# A nanobody on a fibronectin type III domain, mutation by mutation

The target is a fibronectin type III domain-containing protein from Chitinophagaceae, and the binder is a 121-residue nanobody. None of these designs has been made or tested, so every structure and outcome is a prediction.

Target sequence: MKALILLTGIALFTSGFISNEFDRSSTAVEKKAKPSNQHFNYFRAHRMANDASLNWSVGNPMDAASFMILFSYDSQYWYEVETIPATGASVYKYRDVTCQPGTTHYKIVAIQKDLSTVESTVEVVKIVKRG

Starting design: QVQLQESGGGLVQPGGSLRLSCAASGRSFNDFFWSWFRQAPGKEREFVAVAIGKNGIPFYADSVQGRFTVSRDDAKNTVYLQMNSLKPEDTAVYYCAIGRNIKDTDGYDYWGQGTQVTVSA

A model of the two together, with the target as the first chain:
């Protein structure tokens, strides 16, 4: 009898040492899930009238569970605009209609299905009050 | 400082249900992640569920998806974990945690002391 040894090197070594793998067939874990390798291909933010237009892309769209859209005035304290569910798309657009006149810093946090998080770069948008 | 207190743990038969509560006390806080973790004896603490952001977007570990429901009530400053269809492998001390700042991936600043959940015939 041969068995496919899929677990970490520890499980493979144990399986080879024991030599009788029928007793372990009910616990055969064939594959180990990989950690997420999520990354942003880009994140861009720019002024659109009195709003901020946010656009981003991720390299591993099926690994994403949600995106947290954050703003700050000093890149030290971050506040939530909104958290949106991932749709499986690689490209996203969001219009922040709640931003105030002045300089606003933005970043996106991609929250993965495995709970890990990946942050975008920070983008800065300036909204000039027109009077 | 924020203090977290879990409650609602206990002994339950397989297939049963429990509702855990975690009340936060202290001053107001800005939290993006209000989460449940659990730790069985001799095992590492593992993620169970999180209520993400002010809308409480839920995310679950695969092992509890479809059986557990997380929610938050900001008016009562409380997060809940409704646990249905409980299994012996759900036996653990359950901890709630909140993140005040999202500067890194380990952004949980506050942890409760835990509540024991035991699922046995």
């Amino acid at each position: 009898m041969k068995a496919l040894i899929l677990l970490t090197g520890i499980a493979l070594f144990t399986s080879g040492f024991i030599s009788n793998e029928f007793d372990r067939s009910s616990t055969a874990v064939e594959k180990k899930a990989k950690p997420s390798n999520q990354h942003f291909n880009y994140f861009r933010a720019h002024r659109m009238a009195n709003d901020a237009s946010l656009n981003w892309s991720v390299g591993n769209p099926m690994d994403a569970a949600s995106f947290m859209i954050l703003f700050s005035y000093d890149s030290q304290y971050w506040y939530e605009v909104e958290t949106i569910p991932a749709t499986g798309a690689s490209v996203y657009k969001y219009r922040d209609v709640t931003c105030q006149p002045g300089t606003t810093h933005y970043k996106i946090v991609a929250i993965q299905k495995d709970l890990s998080t990946v942050e975008s770069t920070v983008e800065v948008v300036k909204i000039v009050k027109r009077g | 400082q924020v203090q977290l207190q879990e409650s609602g743990g206990g002994l339950v038969q397989p297939g049963g249900s429990l509702r855990l509560s975690c009340a936060a006390s202290g001053r107001s806080f800005n939290d993006f992640f209000w989460s449940w973790f659990r730790q069985a004896p001799g095992k590492e603490r593992e993620f169970v569920a999180v209520a993400i952001g002010k809308n409480g977007i839920p995310f679950y570990a695969d092992s509890v998806q479809g059986r557990f429901t997380v929610s938050r009530d900001d008016a009562k400053n409380t997060v809940y974990l409704q646990m249905n269809s409980l299994k012996p492998e759900d036996t653990a001390v359950y901890y709630c945690a909140i993140g005040r700042n999202i500067k890194d991936t380990d952004g949980y600043d506050y942890w409760g002391q835990g509540t024991q959940v035991t699922v046995s015939a």

Residues are numbered sequentially along each chain, without an antibody numbering scheme.

The starting design lies against the target's strands and a neighboring loop. In CDR1, Phe32 rests on the target's Met68, Leu70, Trp78 and Tyr79, Phe33 on its Ile111, and Asn30 hydrogen-bonds to its Trp78 backbone. CDR2 reaches the target's Ala65, Glu80, Thr83 and Ile111, while framework Phe47 meets its Leu115. Each design below is built on the best so far, called the parent.

## The CDR loops over the sheet

The first design makes Ile102Gln, at a CDR3 residue with no steady hold on the target. The mutation is classed as strongly affinity-reducing in the prediction, and the parent stays. The variant cannot be placed reliably. The starting contacts don't explain this, though the loop may need a nonpolar side chain here.

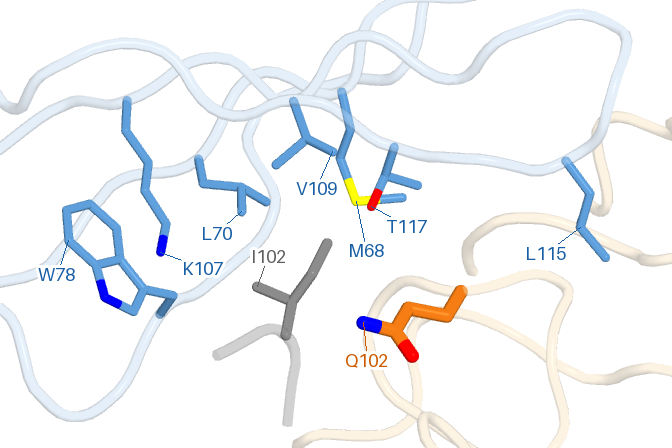
Ile102Gln overlaid on the parent's pose near the target's Val109, Leu115 and Thr117, with the old side chain gray, the new one orange and target residues blue. Here and below, any dashes link polar atoms that lie close in one sampled model; only those that persist from model to model count as bonds in the text.

Next come Ser28Ile and Phe32Arg in CDR1, with Ile52Val in CDR2. Ser28 has no lasting contact, Phe32 covers the patch around the target's Trp78, and Ile52 touches its Ile111. With all three, the complex is expected to be more stable, and this design becomes the parent.

The pose shifts. Neither Ile28 nor Arg32 holds the target, but Val52 keeps the target's Ile111 and, along with Phe33, reaches its Met68. Binder Asp31 settles against the target's Trp78, and Asn30 trades its hydrogen bond there for contact with Tyr79. The new seating may outweigh the lost aromatic ring, though no single mutation can take the credit.

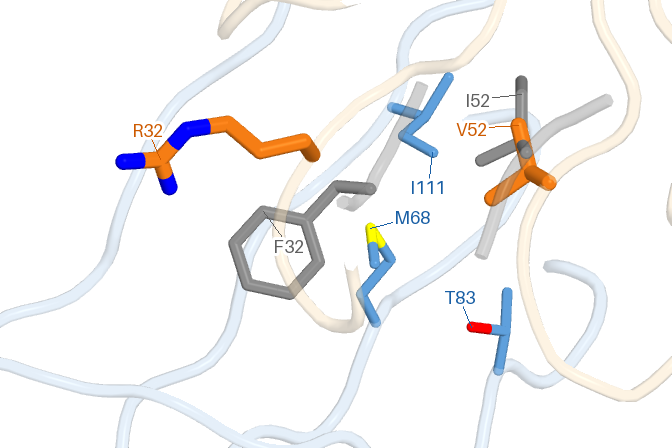
Ile52Val and Phe32Arg, with the old binder overlaid on the new pose, beside the target's Met68, Thr83 and Ile111.

Val52Ile, Gly53Phe and Thr105Gln follow. Val52 sits on the target's Met68 and Ile111, Gly53 grazes its Glu80 and Thr83, and CDR3's Thr105 has no steady partner. In the modelled complex, this variant binds far less favorably than the parent and is dropped. No dependable pose emerges. Since the starting design accommodates Ile52, a likelier culprit is the bulky ring replacing a glycine so near the target.

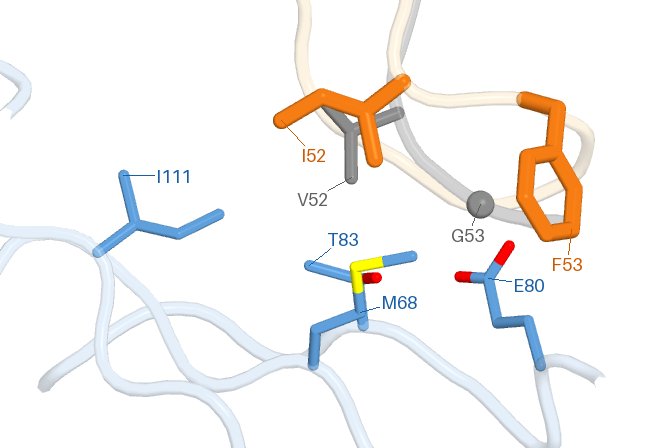
Val52Ile and Gly53Phe with the target's Met68, Glu80, Thr83 and Ile111.

Phe33Pro changes the CDR1 ring lying across the target's Met68, Ile111 and Thr117. Placed in the parent, it shifts predicted binding very unfavorably and is discarded. The binder's position becomes uncertain. Proline covers much less nonpolar surface and constrains the backbone, and either could unseat the loop.

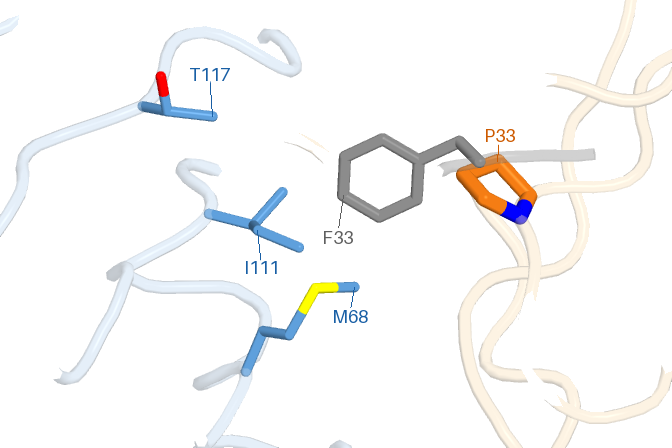
Phe33Pro with the target's Met68, Ile111 and Thr117.

## CDR2 and the Glu80 strand

Another design combines Ile57Arg and Phe59Trp in CDR2 with Asp104Gly in CDR3. Ile57 leans on the target's Thr83, Phe59 on its Ala65, Ile111 and Leu115, and Asp104 has no regular contact. Much weaker binding is computed, so the parent stands. There is no trustworthy pose to inspect. Two larger side chains could crowd the interface, or glycine could loosen CDR3.

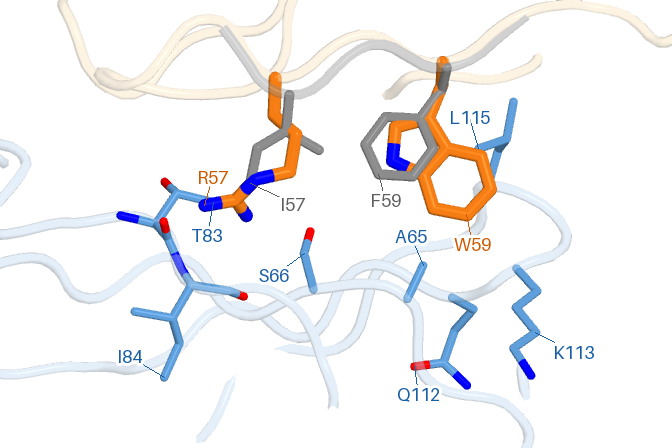
Phe59Trp and Ile57Arg overlaid on the parent's pose, near the target's Ala65, Thr83 and Leu115.

Lys54Arg arrives with two CDR3 mutations, Tyr108His and Asp109Asn. Lys54 lies against the target's Glu80, hydrogen-bonding to it and to the Val81 backbone, while the other two have no steady contacts. The set is predicted to be about affinity-neutral and is not kept.

Arg54 preserves those interactions, and both it and binder Asn30 add bonds to the target's Glu80 backbone. His108 and Asn109 remain unengaged. Either long, basic side chain seems to suit this acidic spot.

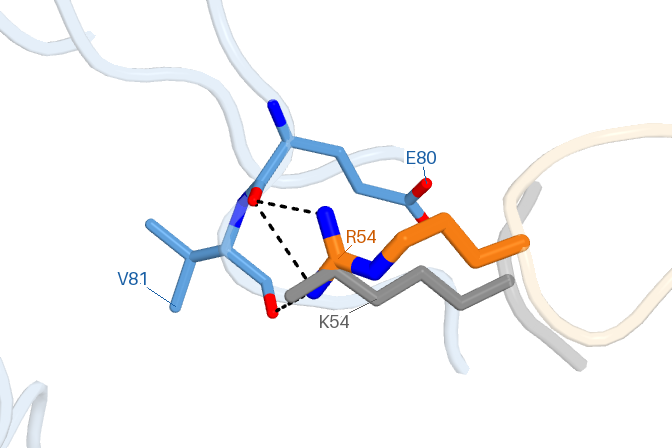
Lys54Arg with the target's Glu80 and Val81.

Ile57Thr alters the residue resting on the target's Thr83. The complex is expected to be about as stable as before, and the parent is unchanged. Thr57 loses that contact, while binder Asn30 again bonds to the target's Glu80 backbone. The Thr83 contact probably contributes little.

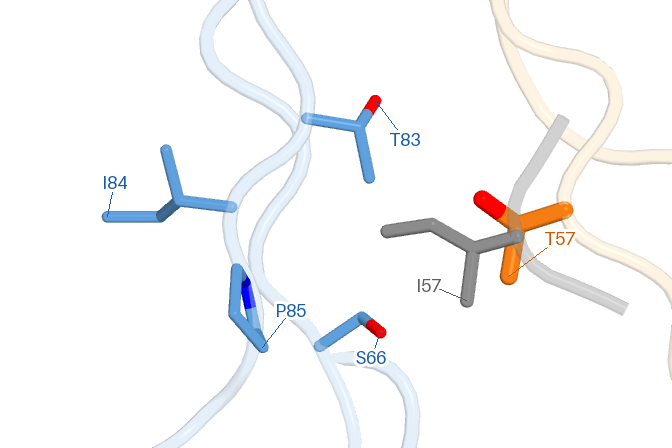
Ile57Thr with the target's Ser66, Thr83, Ile84 and Pro85.

## Trp78 and the patch around Leu115

The next design carries Asp31Glu, Asp104Glu and Asp106Gly. CDR1's Asp31 touches the target's Trp78, whereas the two CDR3 aspartates have no lasting partners. Modelled with the target, it binds less favorably than the parent and is set aside.

None of the new residues makes steady contact. The pose moves, and Arg32 takes over the target's Met68 from Phe33 and Val52. The longer glutamate may fit poorly beside Trp78, although the CDR3 mutations could also be responsible.

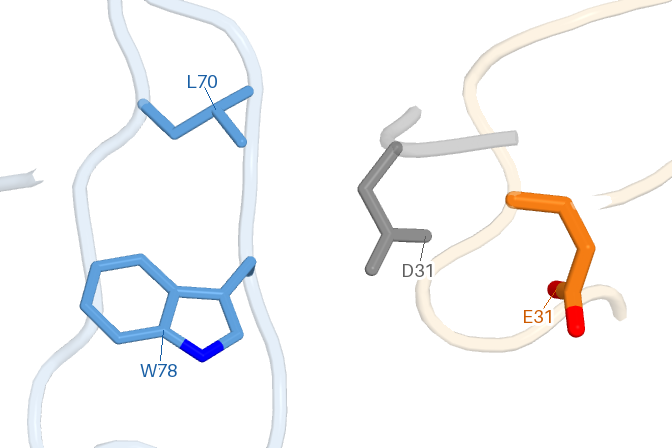
Asp31Glu with the target's Leu70 and Trp78.

Phe59Trp returns, now with Asp106Arg. Phe59 spans the target's Ala65, Ile111 and Leu115, and Asp106 is unengaged. The pair shifts predicted binding unfavorably and is not carried forward.

Trp59 keeps the target's Ala65 and Leu115 but misses Ile111, and Arg106 finds no partner. In the shifted pose, binder Arg27 meets the target's Tyr77, Asn30 bonds to its Trp78 backbone, and Arg100 to its Thr117. The larger ring may fit less well, with those gains failing to compensate.

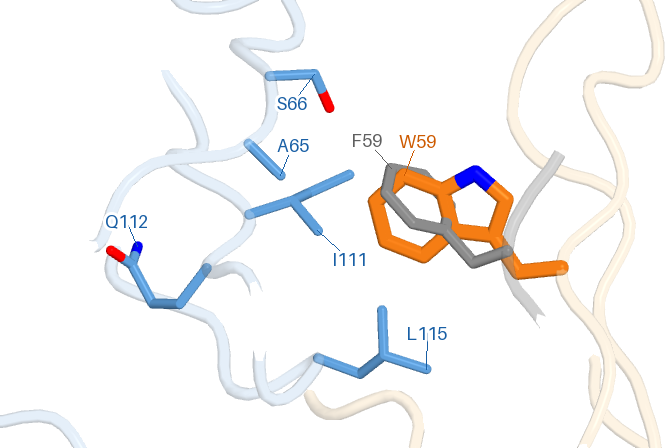
Phe59Trp with the target's Ala65, Ile111 and Leu115.

Ile102Asn revisits a CDR3 residue that, in the current parent, nestles against the target's Ile111, Leu115 and Thr117. The computation gives much weaker binding, and the parent remains. As with glutamine, no reliable pose is found. A polar amide is probably a poor match for this largely nonpolar surface.

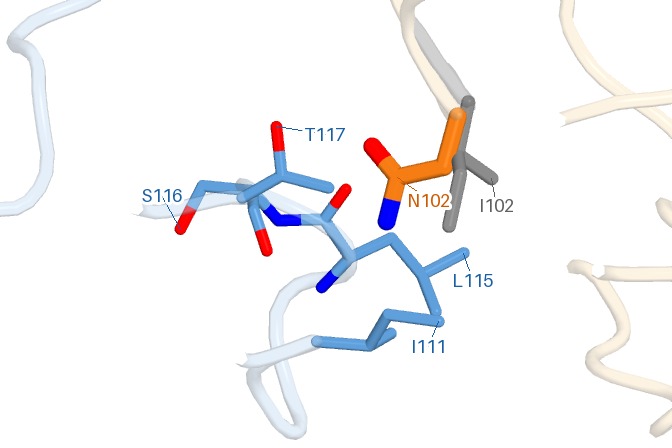
Ile102Asn overlaid on the parent's pose, with the target's Ile111, Leu115, Ser116 and Thr117.

Phe59Lys, Ile102Thr and Thr105Glu are then tried together. Phe59 and Ile102 share the target's Ile111 and Leu115, while Thr105 has no steady contact. The combination is predicted to be strongly affinity-reducing and is dropped. Its placement is unresolved. Putting charged or polar groups in both hydrophobic positions plausibly strips the patch of its cover, though the effects cannot be separated.

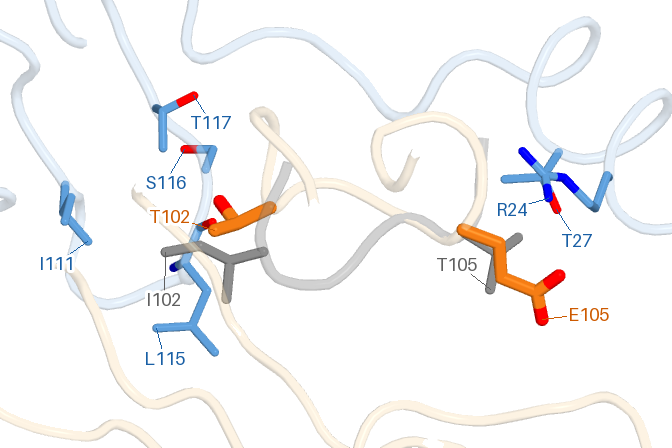
Ile102Thr and Thr105Glu overlaid on the parent's pose, with target residues including Ile111, Leu115 and Thr117.

Phe59Leu, on its own, replaces the ring that bridges the target's Ala65, Ile111 and Leu115. The complex is expected to be less stable, so phenylalanine stays. Leu59 holds only the target's Leu115, though binder Arg27 picks up its Tyr77. Hydrophobicity alone appears insufficient, and phenylalanine's size and shape seem to fit better than leucine's or tryptophan's.

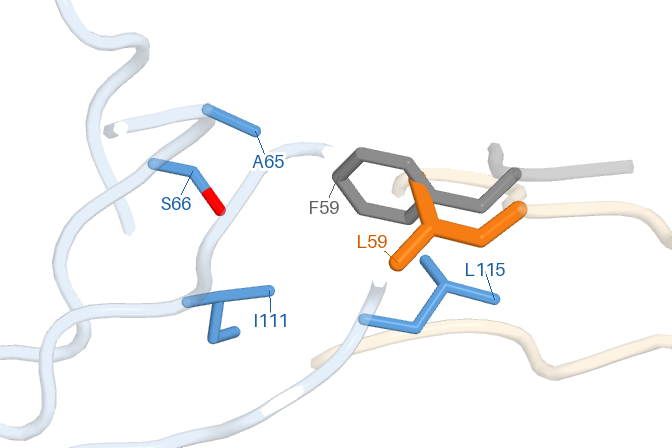
Phe59Leu with the target's Ala65, Ser66, Ile111 and Leu115.

## CDR3 beside Lys107 and Glu119

Arg100Lys and Tyr108Met both fall in CDR3. Arg100 only brushes the target's Thr117, and Tyr108 has no regular contact. In the modelled complex, this variant binds more favorably and becomes the parent.

Lys100 forms a salt bridge with the target's Glu119 and a backbone hydrogen bond to its Thr117, despite the like-charged Lys107 nearby. Met108 stays unengaged. Elsewhere, Arg27 gains the target's Tyr77 and Phe33 its Val109, while Phe59 lets go of Ile111. The salt bridge is an appealing explanation, but Met108 could contribute indirectly.

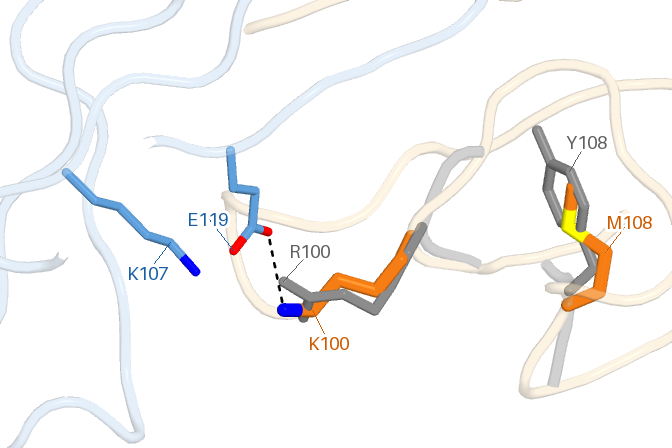
Arg100Lys and Tyr108Met, with the old binder overlaid on the new pose, beside the target's Lys107 and Glu119.

## CDR1 along Tyr77 to Glu80

Asn30Asp changes a residue that now lies against the target's Trp78 and Tyr79, with a backbone-to-backbone hydrogen bond to Trp78. Placed in the parent, it shifts predicted binding favorably and is kept.

Asp30 retains that bond and the Tyr79 contact, and now meets the target's Glu80 and bonds to its backbone. Binder Lys54 also bonds to that backbone, and Phe29 reaches the target's Tyr79. Arg27 loses the target's Tyr77, and Phe33 and Val52 lose its Met68. A carboxylate is a strong hydrogen-bond acceptor, which may outweigh repulsion from Glu80, especially with Lys54 nearby.

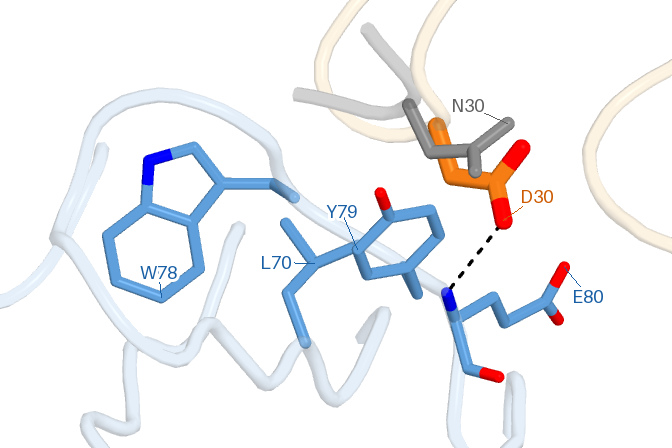
Asn30Asp with the target's Leu70, Trp78, Tyr79 and Glu80.

Phe29Ser replaces the neighboring ring, which rests on the target's Tyr77 and Tyr79. Tighter binding is computed, and the mutation is kept.

Ser29 still touches the target's Tyr77 and hydrogen-bonds to its Trp78 backbone. Binder Arg27 now lies against both tyrosines and hydrogen-bonds to Tyr77, while Ile57 leaves the target's Thr83. The small hydroxyl side chain probably satisfies an exposed backbone group while making room for the arginine.

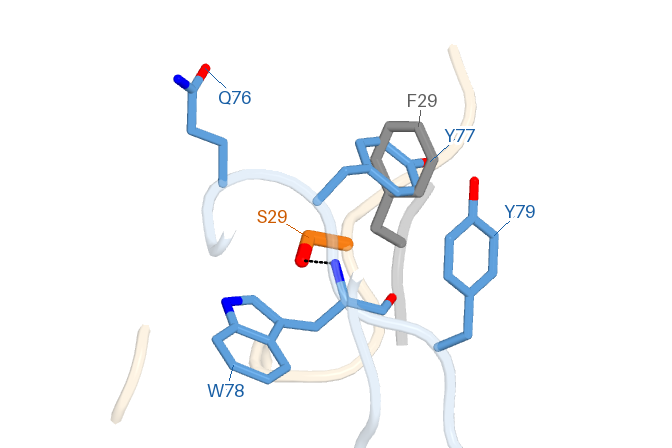
Phe29Ser with the target's Gln76, Tyr77, Trp78 and Tyr79.

## The complete interface

That design is the best overall, with a confidently modelled interface and far better predicted binding than the start. It carries Ser28Ile, Phe29Ser, Asn30Asp, Phe32Arg, Ile52Val, Arg100Lys and Tyr108Met.

Final design: QVQLQESGGGLVQPGGSLRLSCAASGRISDDRFWSWFRQAPGKEREFVAVAVGKNGIPFYADSVQGRFTVSRDDAKNTVYLQMNSLKPEDTAVYYCAIGKNIKDTDGMDYWGQGTQVTVSA

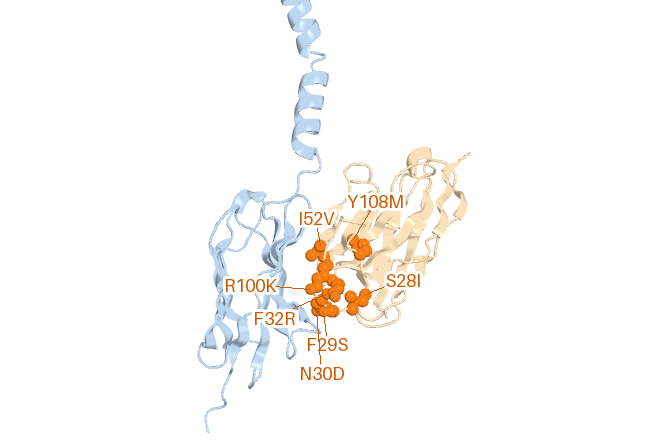
The whole final complex, with the target pale blue, the binder pale orange and side chains that differ from the start as orange spheres.

The predictions favor hydrophobic cover over the target's Met68, Val109, Ile111, Leu115 and Thr117, supplied by binder Phe33, Phe47, Phe59 and Ile102. Along the target's Tyr77 to Glu80, they favor small polar side chains that bond to backbone, Ser29 and Asp30, with Arg27 against the tyrosines. Charges pair up around this core: a lysine or arginine at binder position 54 beside the target's Glu80, Lys100 with its Glu119, and Asp31 with its Lys107.

The same predictions argue against amides at binder position 102, proline at 33 and leucine at 59. Less certainly, since these came with other mutations, they disfavor bulk at 53, glutamate at 31, arginine at 57, threonine at 102, and tryptophan or lysine at 59.